A minibinder for an acetyltransferase from Micavibrio aeruginosavorus

The binder covered a surface of strands and loops where aromatic side chains lay among charged ones. The target was an acetyltransferase family protein from Micavibrio aeruginosavorus, and the binder had 68 residues.

Target sequence: MPPSRSAAPITLRRARPSDCDALCGIEMRNFVHDRLSARQMASHMTNPNAEFWVATDRQTGMICGYVLVFFHAVRGARIYSVVADKAHRGKGIGRALMTKAITVTNARKTPRLWLEVRTRNKAAIALYEKLGFVPYRRVPAYYSDGADALKMLLNL

Starting binder: EELTEEERRILRFLDRYEGLDIDFSEVRRSDIEAFRRGNYVYIYFKGRRFRYPFSELKNYPGLDELFE

Modelled complex:
Amino acid sequence: MPPSRSAAPITLRRARPSDCDALCGIEMRNFVHDRLSARQMASHMTNPNAEFWVATDRQTGMICGYVLVFFHAVRGARIYSVVADKAHRGKGIGRALMTKAITVTNARKTPRLWLEVRTRNKAAIALYEKLGFVPYRRVPAYYSDGADALKMLLNL
Amino acid sequence: EELTEEERRILRFLDRYEGLDIDFSEVRRSDIEAFRRGNYVYIYFKGRRFRYPFSELKNYPGLDELFE
């Protein structure tokens, strides 16, 4: 029997304060508007109602993406931000981060996980649909540049 | 009556940070009021009050400039 693949090229761990410089670099490369500041990032690393995880390259240890999820008592969990750094494409970073978000939501016994995504981001939408997210609302001019959002929900 | 860009920024903040599931097409301008008083910013949305220290609001993209 052929051996199965047992390891991804990336690993996931909780964000920590020493990551802030790298995370700010990722913000600057991947966003023009609405960037998380170092101060915001650090505060969310100790927020008991948040899950803040980084993806690192297994060989180099470099941070290549992150996911930040907020937990609310009544409404469930919301992915506030998920970033696969464009400098590290082709490593399955987005899927790994989304899978982590689902895993931590389940571990907290939270039955709903939702997000917003630009309607024109077809690759992200396709990934989220493969993970079981279902679109439920389109919000015109949601983003600061006038782009529409698609709201998607995963029931767990 | 269409929401202003400022009102949309406030709604996007509430939607994302407070975990509200807002359909902007169902929001009337009378549903939202926001102002700064001293070191605090107050946002009223559909009868709910949200209060934030202005110093903390500077850490949320696009909001602090609305309340200078």

At the outset, the binder's first helix lay against target F70, Y80 and Y142, and the following loop reached target Y136, R137 and K151. All structures and binding outcomes described here were predicted by computer, and none was measured. Each design was made from, and compared with, the best one so far, called the working design.

Design 1. D21E was predicted to weaken binding. In the binder's loop, D21 had hydrogen-bonded to target Y136 and formed salt bridges with R137 and K151. The variant could not be placed reliably and was dropped. Since glutamate keeps the charge, its extra length may have been the difficulty.

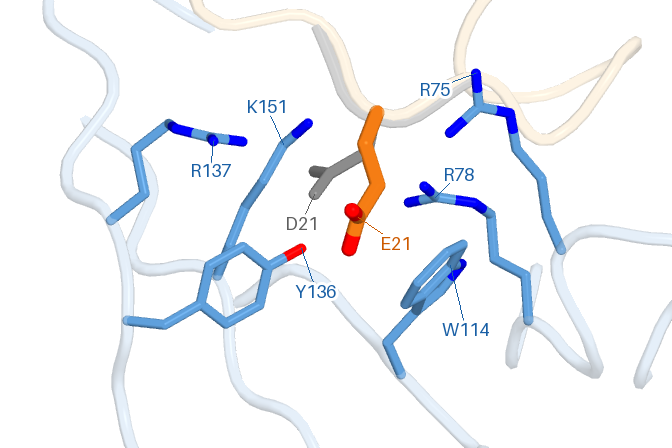
D21E overlaid on the earlier pose near target Y136, R137 and K151, with the old side chain gray, the new one orange and target residues blue. Throughout, dashed lines are the polar contacts of just the one model drawn; a bond that most other predictions lack is treated as absent in the text.

Design 2. R16W left predicted binding about unchanged and was not adopted. The first-helix arginine had touched target Y80 and Y142, whereas tryptophan lay against F70, H72, R78 and W114. The binder shifted and its D21 lost target Y136, so new packing may merely have offset lost contacts.

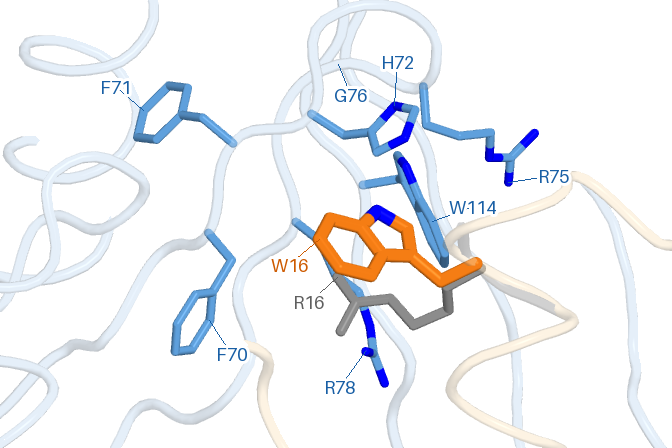
R16W near target F70, H72, R78 and W114, with the old binder overlaid on the new pose.

Design 3. G19Q+Y60F was predicted to boost binding greatly and became the working design. Both loop positions had only grazed the target. Q19 now reached among target H72, R75, R78 and W114, hydrogen-bonding to W114 and the backbone of F70 and G76. F60 rested on target H44 and F70, with its backbone bonded to Q40. Either mutation, or both, could have supplied the gain.

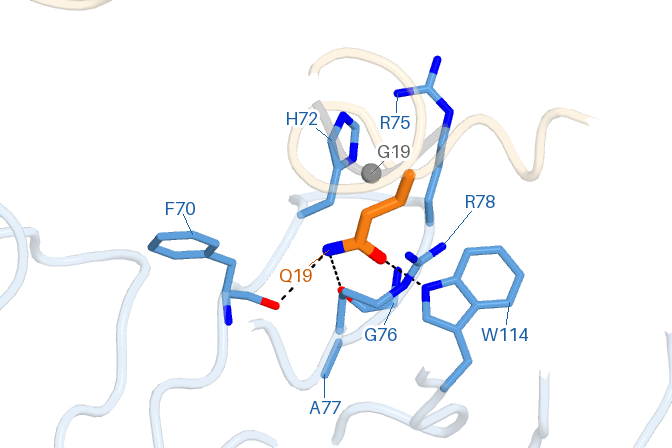
G19Q among target F70, H72, R75, G76, R78 and W114.

Design 4. R12Y was predicted to diminish binding sharply and was rejected. From the first helix, R12 had hydrogen-bonded to the backbone of target Y142 and touched Y142 and S144. Tyrosine kept only the Y142 packing, suggesting that a ring could not replace arginine's flexible reach and hydrogen-bond donors.

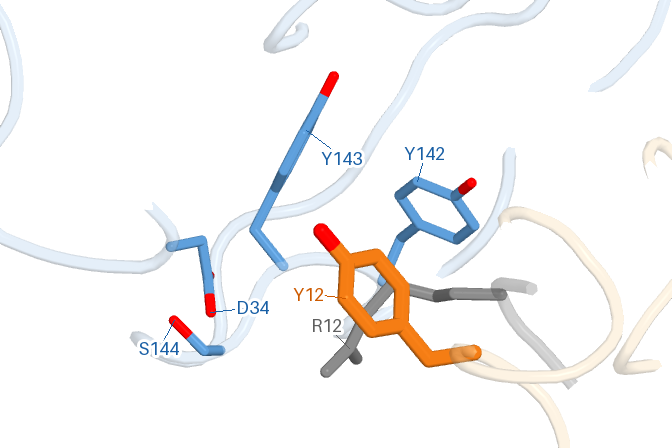
R12Y beside target D34, Y142, Y143 and S144.

Design 5. G62E was predicted to strengthen binding and was carried forward. The loop glycine had made no lasting contact, but glutamate lay against target Y80 and hydrogen-bonded to it. A carboxylate is a good partner for a tyrosine hydroxyl, which plausibly explained the gain.

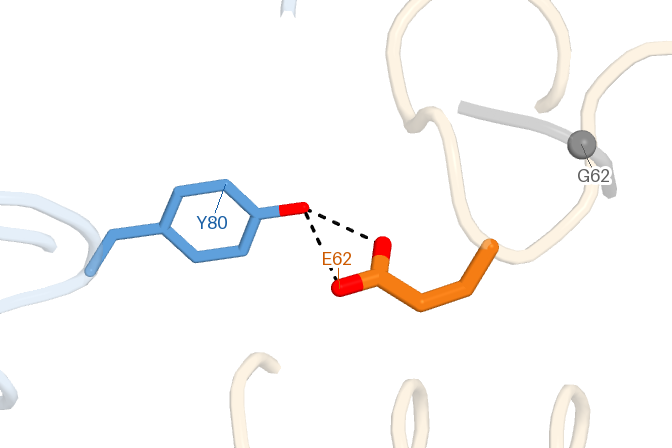
G62E beside target Y80, with the old binder overlaid on the new pose.

Design 6. E18G+L20V was predicted to weaken binding, so the working design stood. In the loop, E18 had bonded to target H72 and formed a salt bridge with R75, which binder L20 also touched. Neither replacement kept a stable contact. The binder moved and its R12 lost the bond to target Y142, but the setback could not be assigned to either mutation.

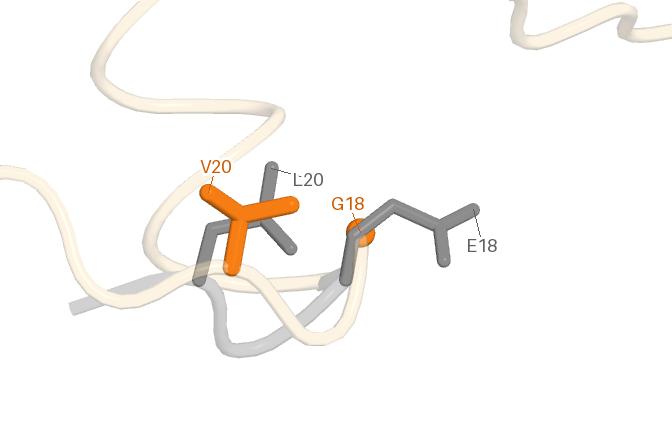
E18G+L20V, with the old binder overlaid on the new pose and no target residue near enough to draw.

Design 7. E18G+S55E was predicted to boost binding, and both mutations were kept. G18 retained the backbone hydrogen bond to target R75, giving up glutamate's salt bridge and its H72 bond. Position 55, in the binder's second helix, had no lasting contact before or after. Binder R12 gained a salt bridge to target D34, so any benefit was probably indirect.

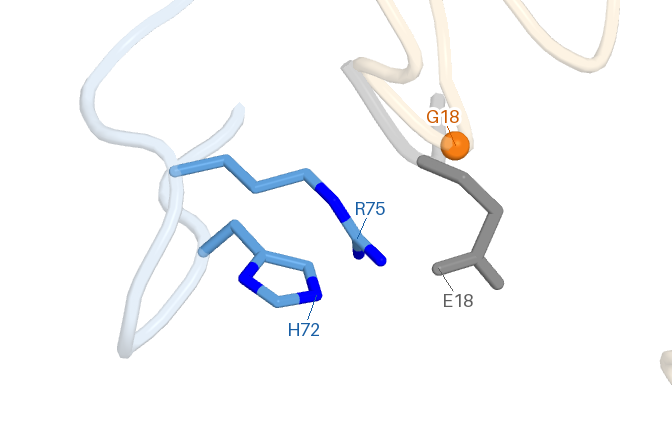
E18G beside target H72 and R75.

Design 8. Y17P+K58R was predicted to diminish binding severely and was discarded. Y17 had packed against target F70, and the backbone of binder K58, in the second helix, had bonded to target R39 and Q40. No dependable pose emerged. Proline lacks both an aromatic ring and a backbone NH and may have distorted the first helix, though K58R was not tested alone.

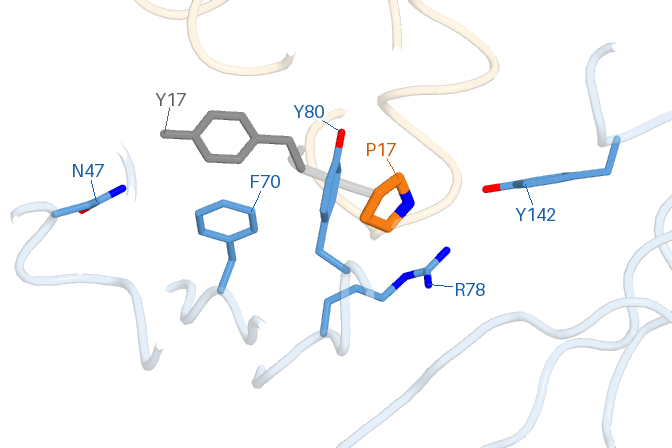
Y17P overlaid on the earlier pose near target F70, R78 and Y80.

Design 9. R12F+D64S was predicted to weaken binding greatly and was not kept. F12 touched target D34 and Y142 but lacked arginine's salt bridge to the former and hydrogen bond to the latter. In the binder's last loop, S64 lost aspartate's bond to target Q40. The result echoed R12Y, although D64S may have contributed.

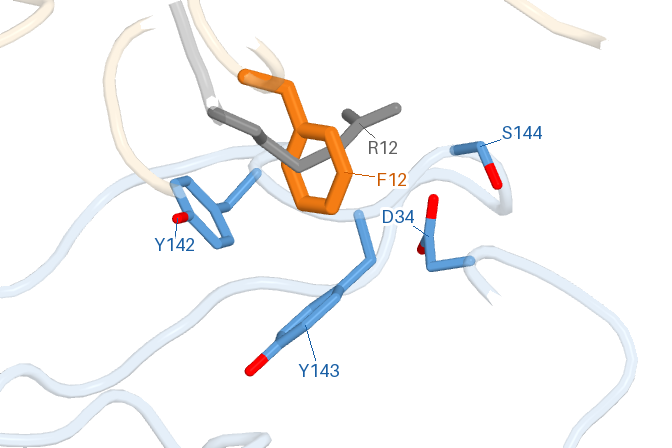
R12F beside target D34, Y142, Y143 and S144.

Design 10. For Q19M+P61M, predicted binding diminished steeply, and the pair was dropped. M19 still packed among target F70, H72 and W114, but without glutamine's hydrogen bonds. M61 gave up proline's contacts with target D34, R35 and L36. Lost polar pairing, a looser loop or both could have been responsible.

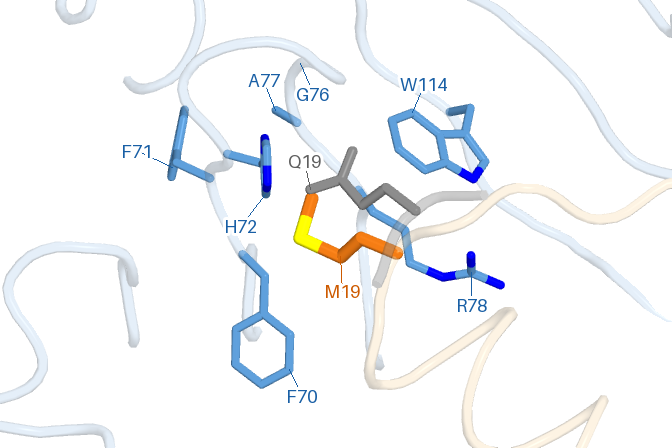
Q19M among target F70, F71, H72, A77 and W114.

Design 11. G18Q was predicted to weaken binding, so glycine stayed. Glutamine kept the backbone bond to target R75 and added no contact of its own, while binder R12 lost its salt bridge to target D34. The local contacts did not explain the decline.

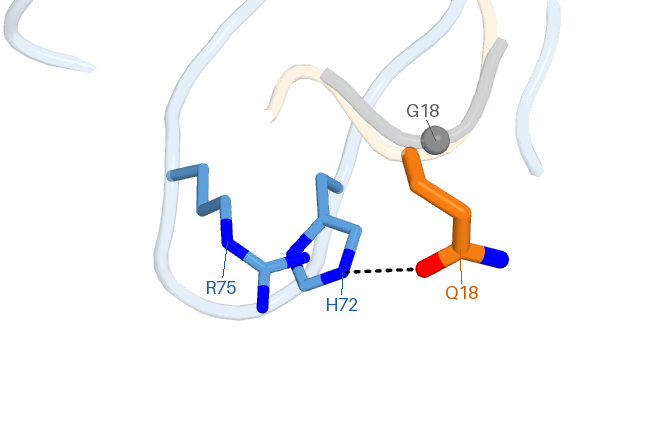
G18Q beside target H72 and R75.

Design 12. The reversion F60Y was predicted to diminish binding and was rejected. Tyrosine still lay on target H44 and F70 but no longer touched Y80. Its hydroxyl gained no hydrogen bond, which suggested that this aromatic patch preferred a wholly nonpolar ring.

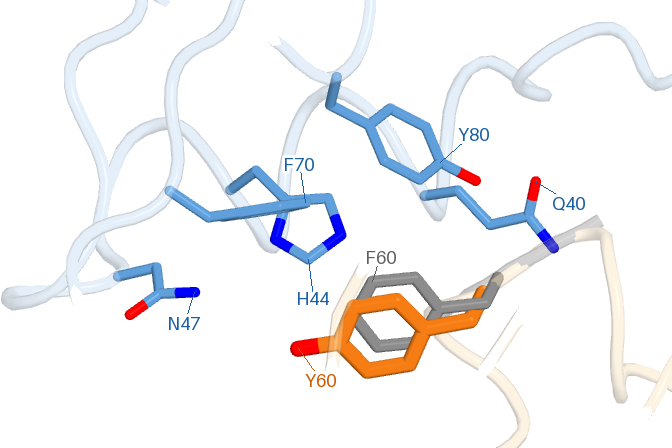
F60Y near target H44, F70 and Y80.

Design 13. Q19I+D21S was predicted to weaken binding drastically and was set aside. I19 lost glutamine's hydrogen bonds and only brushed target R75. S21 scarcely reached target R137, forfeiting aspartate's salt bridges and its bond to Y136. Two polar anchors disappeared together, so their separate costs were unknown.

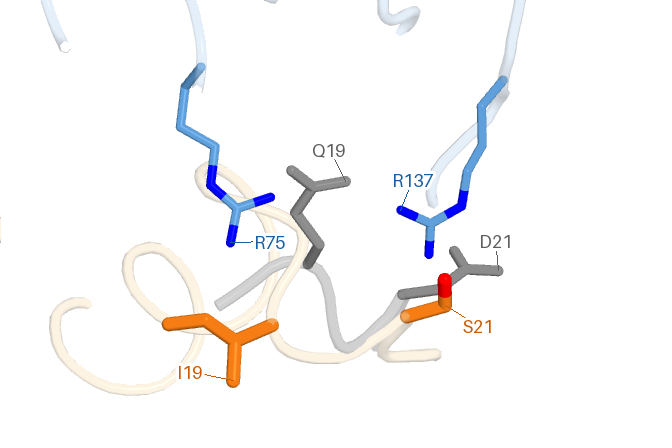
Q19I+D21S near target R75 and R137, with the old binder overlaid on the new pose.

Design 14. R16L+I22M was predicted to diminish binding heavily, leaving the working design unchanged. R16 had bonded to the backbone of target Y80 and paired with E116, whereas leucine contacted R75 and R78. M22 lost isoleucine's backbone bond to target K151, and the binder shifted. Because tryptophan had been tolerated at position 16, loss of charge alone seemed an incomplete explanation.

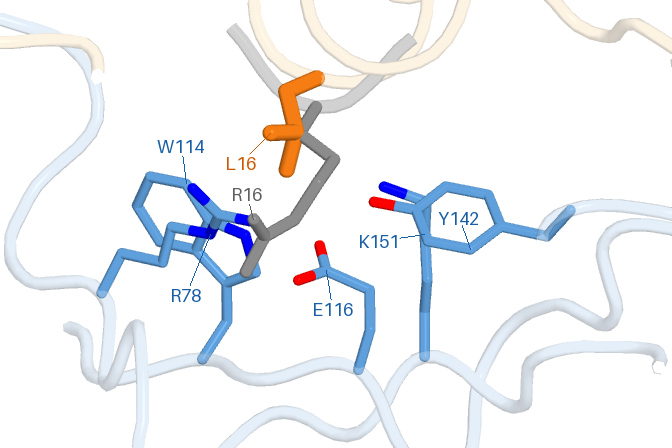
R16L near target R78, E116 and Y142, with the old binder overlaid on the new pose.

Design 15. L20V was predicted to strengthen binding and joined the working design. Leucine had packed against target R75, which valine hardly touched. Binder Y17 and Q19 gained hydrogen bonds to target H72, although the salt bridges of binder R12 and R16 disappeared. The smaller residue may have let the loop settle differently. Its opposite showing alongside E18G in design 6, before S55E was present, suggested that context mattered.

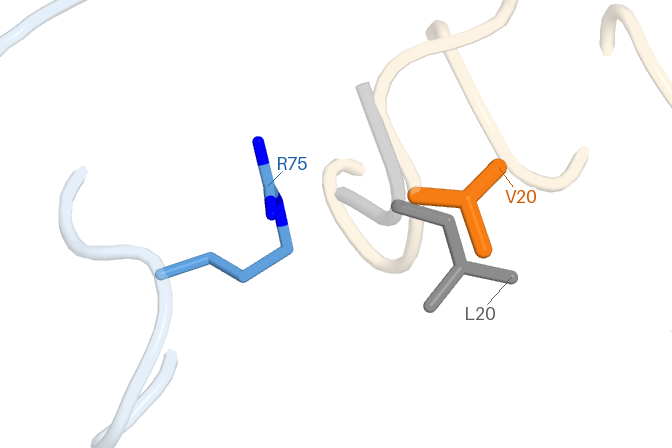
L20V beside target R75.

Design 16. Y17S+E62G was predicted to weaken binding greatly and was discarded. S17 kept the backbone bond to target H72 but lost the ring's packing on F70 and H72, while G62 no longer reached target Y80. Removing E62 undid an earlier gain, so the missing ring need not have accounted for the whole decline.

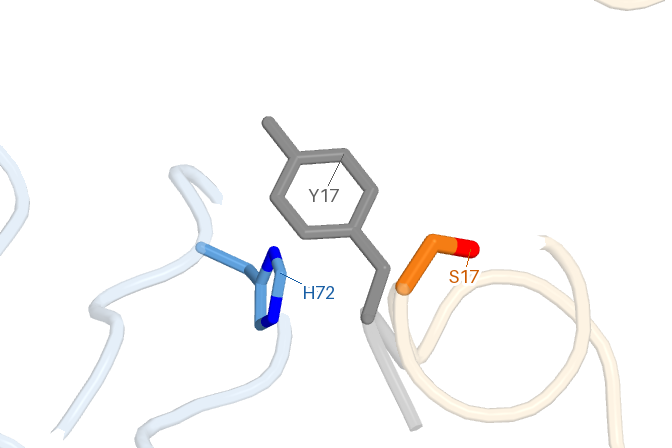
Y17S beside target H72, with the old binder overlaid on the new pose.

Design 17. With Q19W+V20Y, predicted binding diminished sharply, and neither mutation was kept. W19 leaned on target H72 in place of glutamine's hydrogen bond, and Y20 merely skimmed target W114. Binder Y17 also lost its packing on H72. The added bulk apparently did not repay these losses.

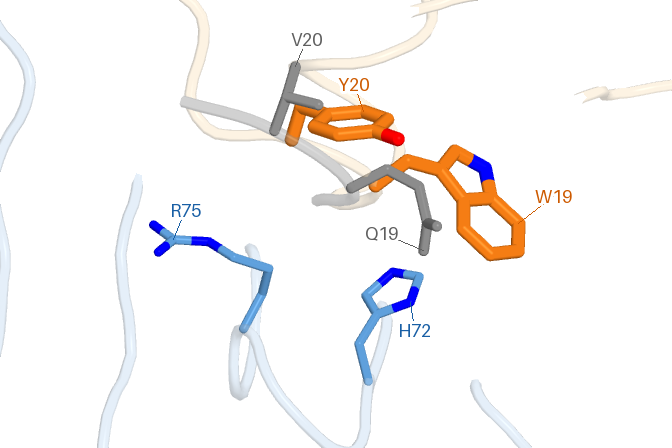
Q19W+V20Y near target H72 and R75.

Design 15 was the best overall. It carried E18G+G19Q+L20V+S55E+Y60F+G62E, had a confidently modelled interface and was predicted to bind far more strongly than the starting binder.

Final binder: EELTEEERRILRFLDRYGQVDIDFSEVRRSDIEAFRRGNYVYIYFKGRRFRYPFEELKNFPELDELFE

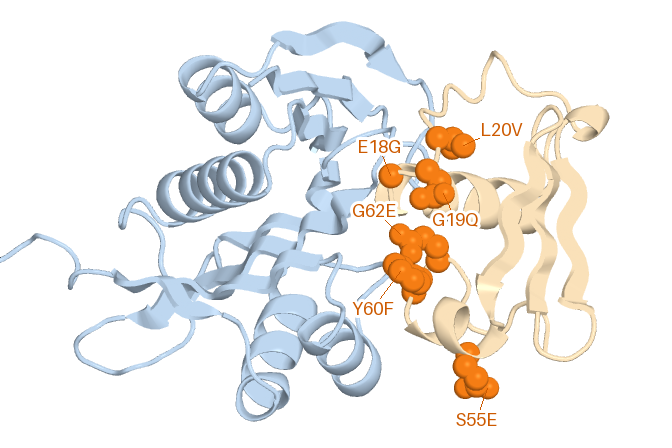
The final complex, with the target pale blue, the binder pale orange and side chains that differ from the start as orange spheres.

The predictions favored a binder with precisely placed polar side chains and a few aromatic rings. Single mutations supported arginine at binder position 12 for the backbone of target Y142, a short acidic side chain at 21 for target Y136, R137 and K151, phenylalanine at 60 for target H44, F70 and Y80, and glutamate at 62 for target Y80. Paired mutations pointed less directly to glutamine at 19 and tyrosine at 17, around target H72 and F70. Binder D15, never varied, paired with target R78 and K151, while R16 bonded to the backbone of target Y80. Small residues suited binder positions 18 and 20 in the final context.

The predictions argued against an aromatic ring at binder position 12, a longer acid at 21 and a ring hydroxyl at 60. Proline at 17 and hydrophobic replacements at 19 also appeared best avoided, though each was tested only alongside another mutation.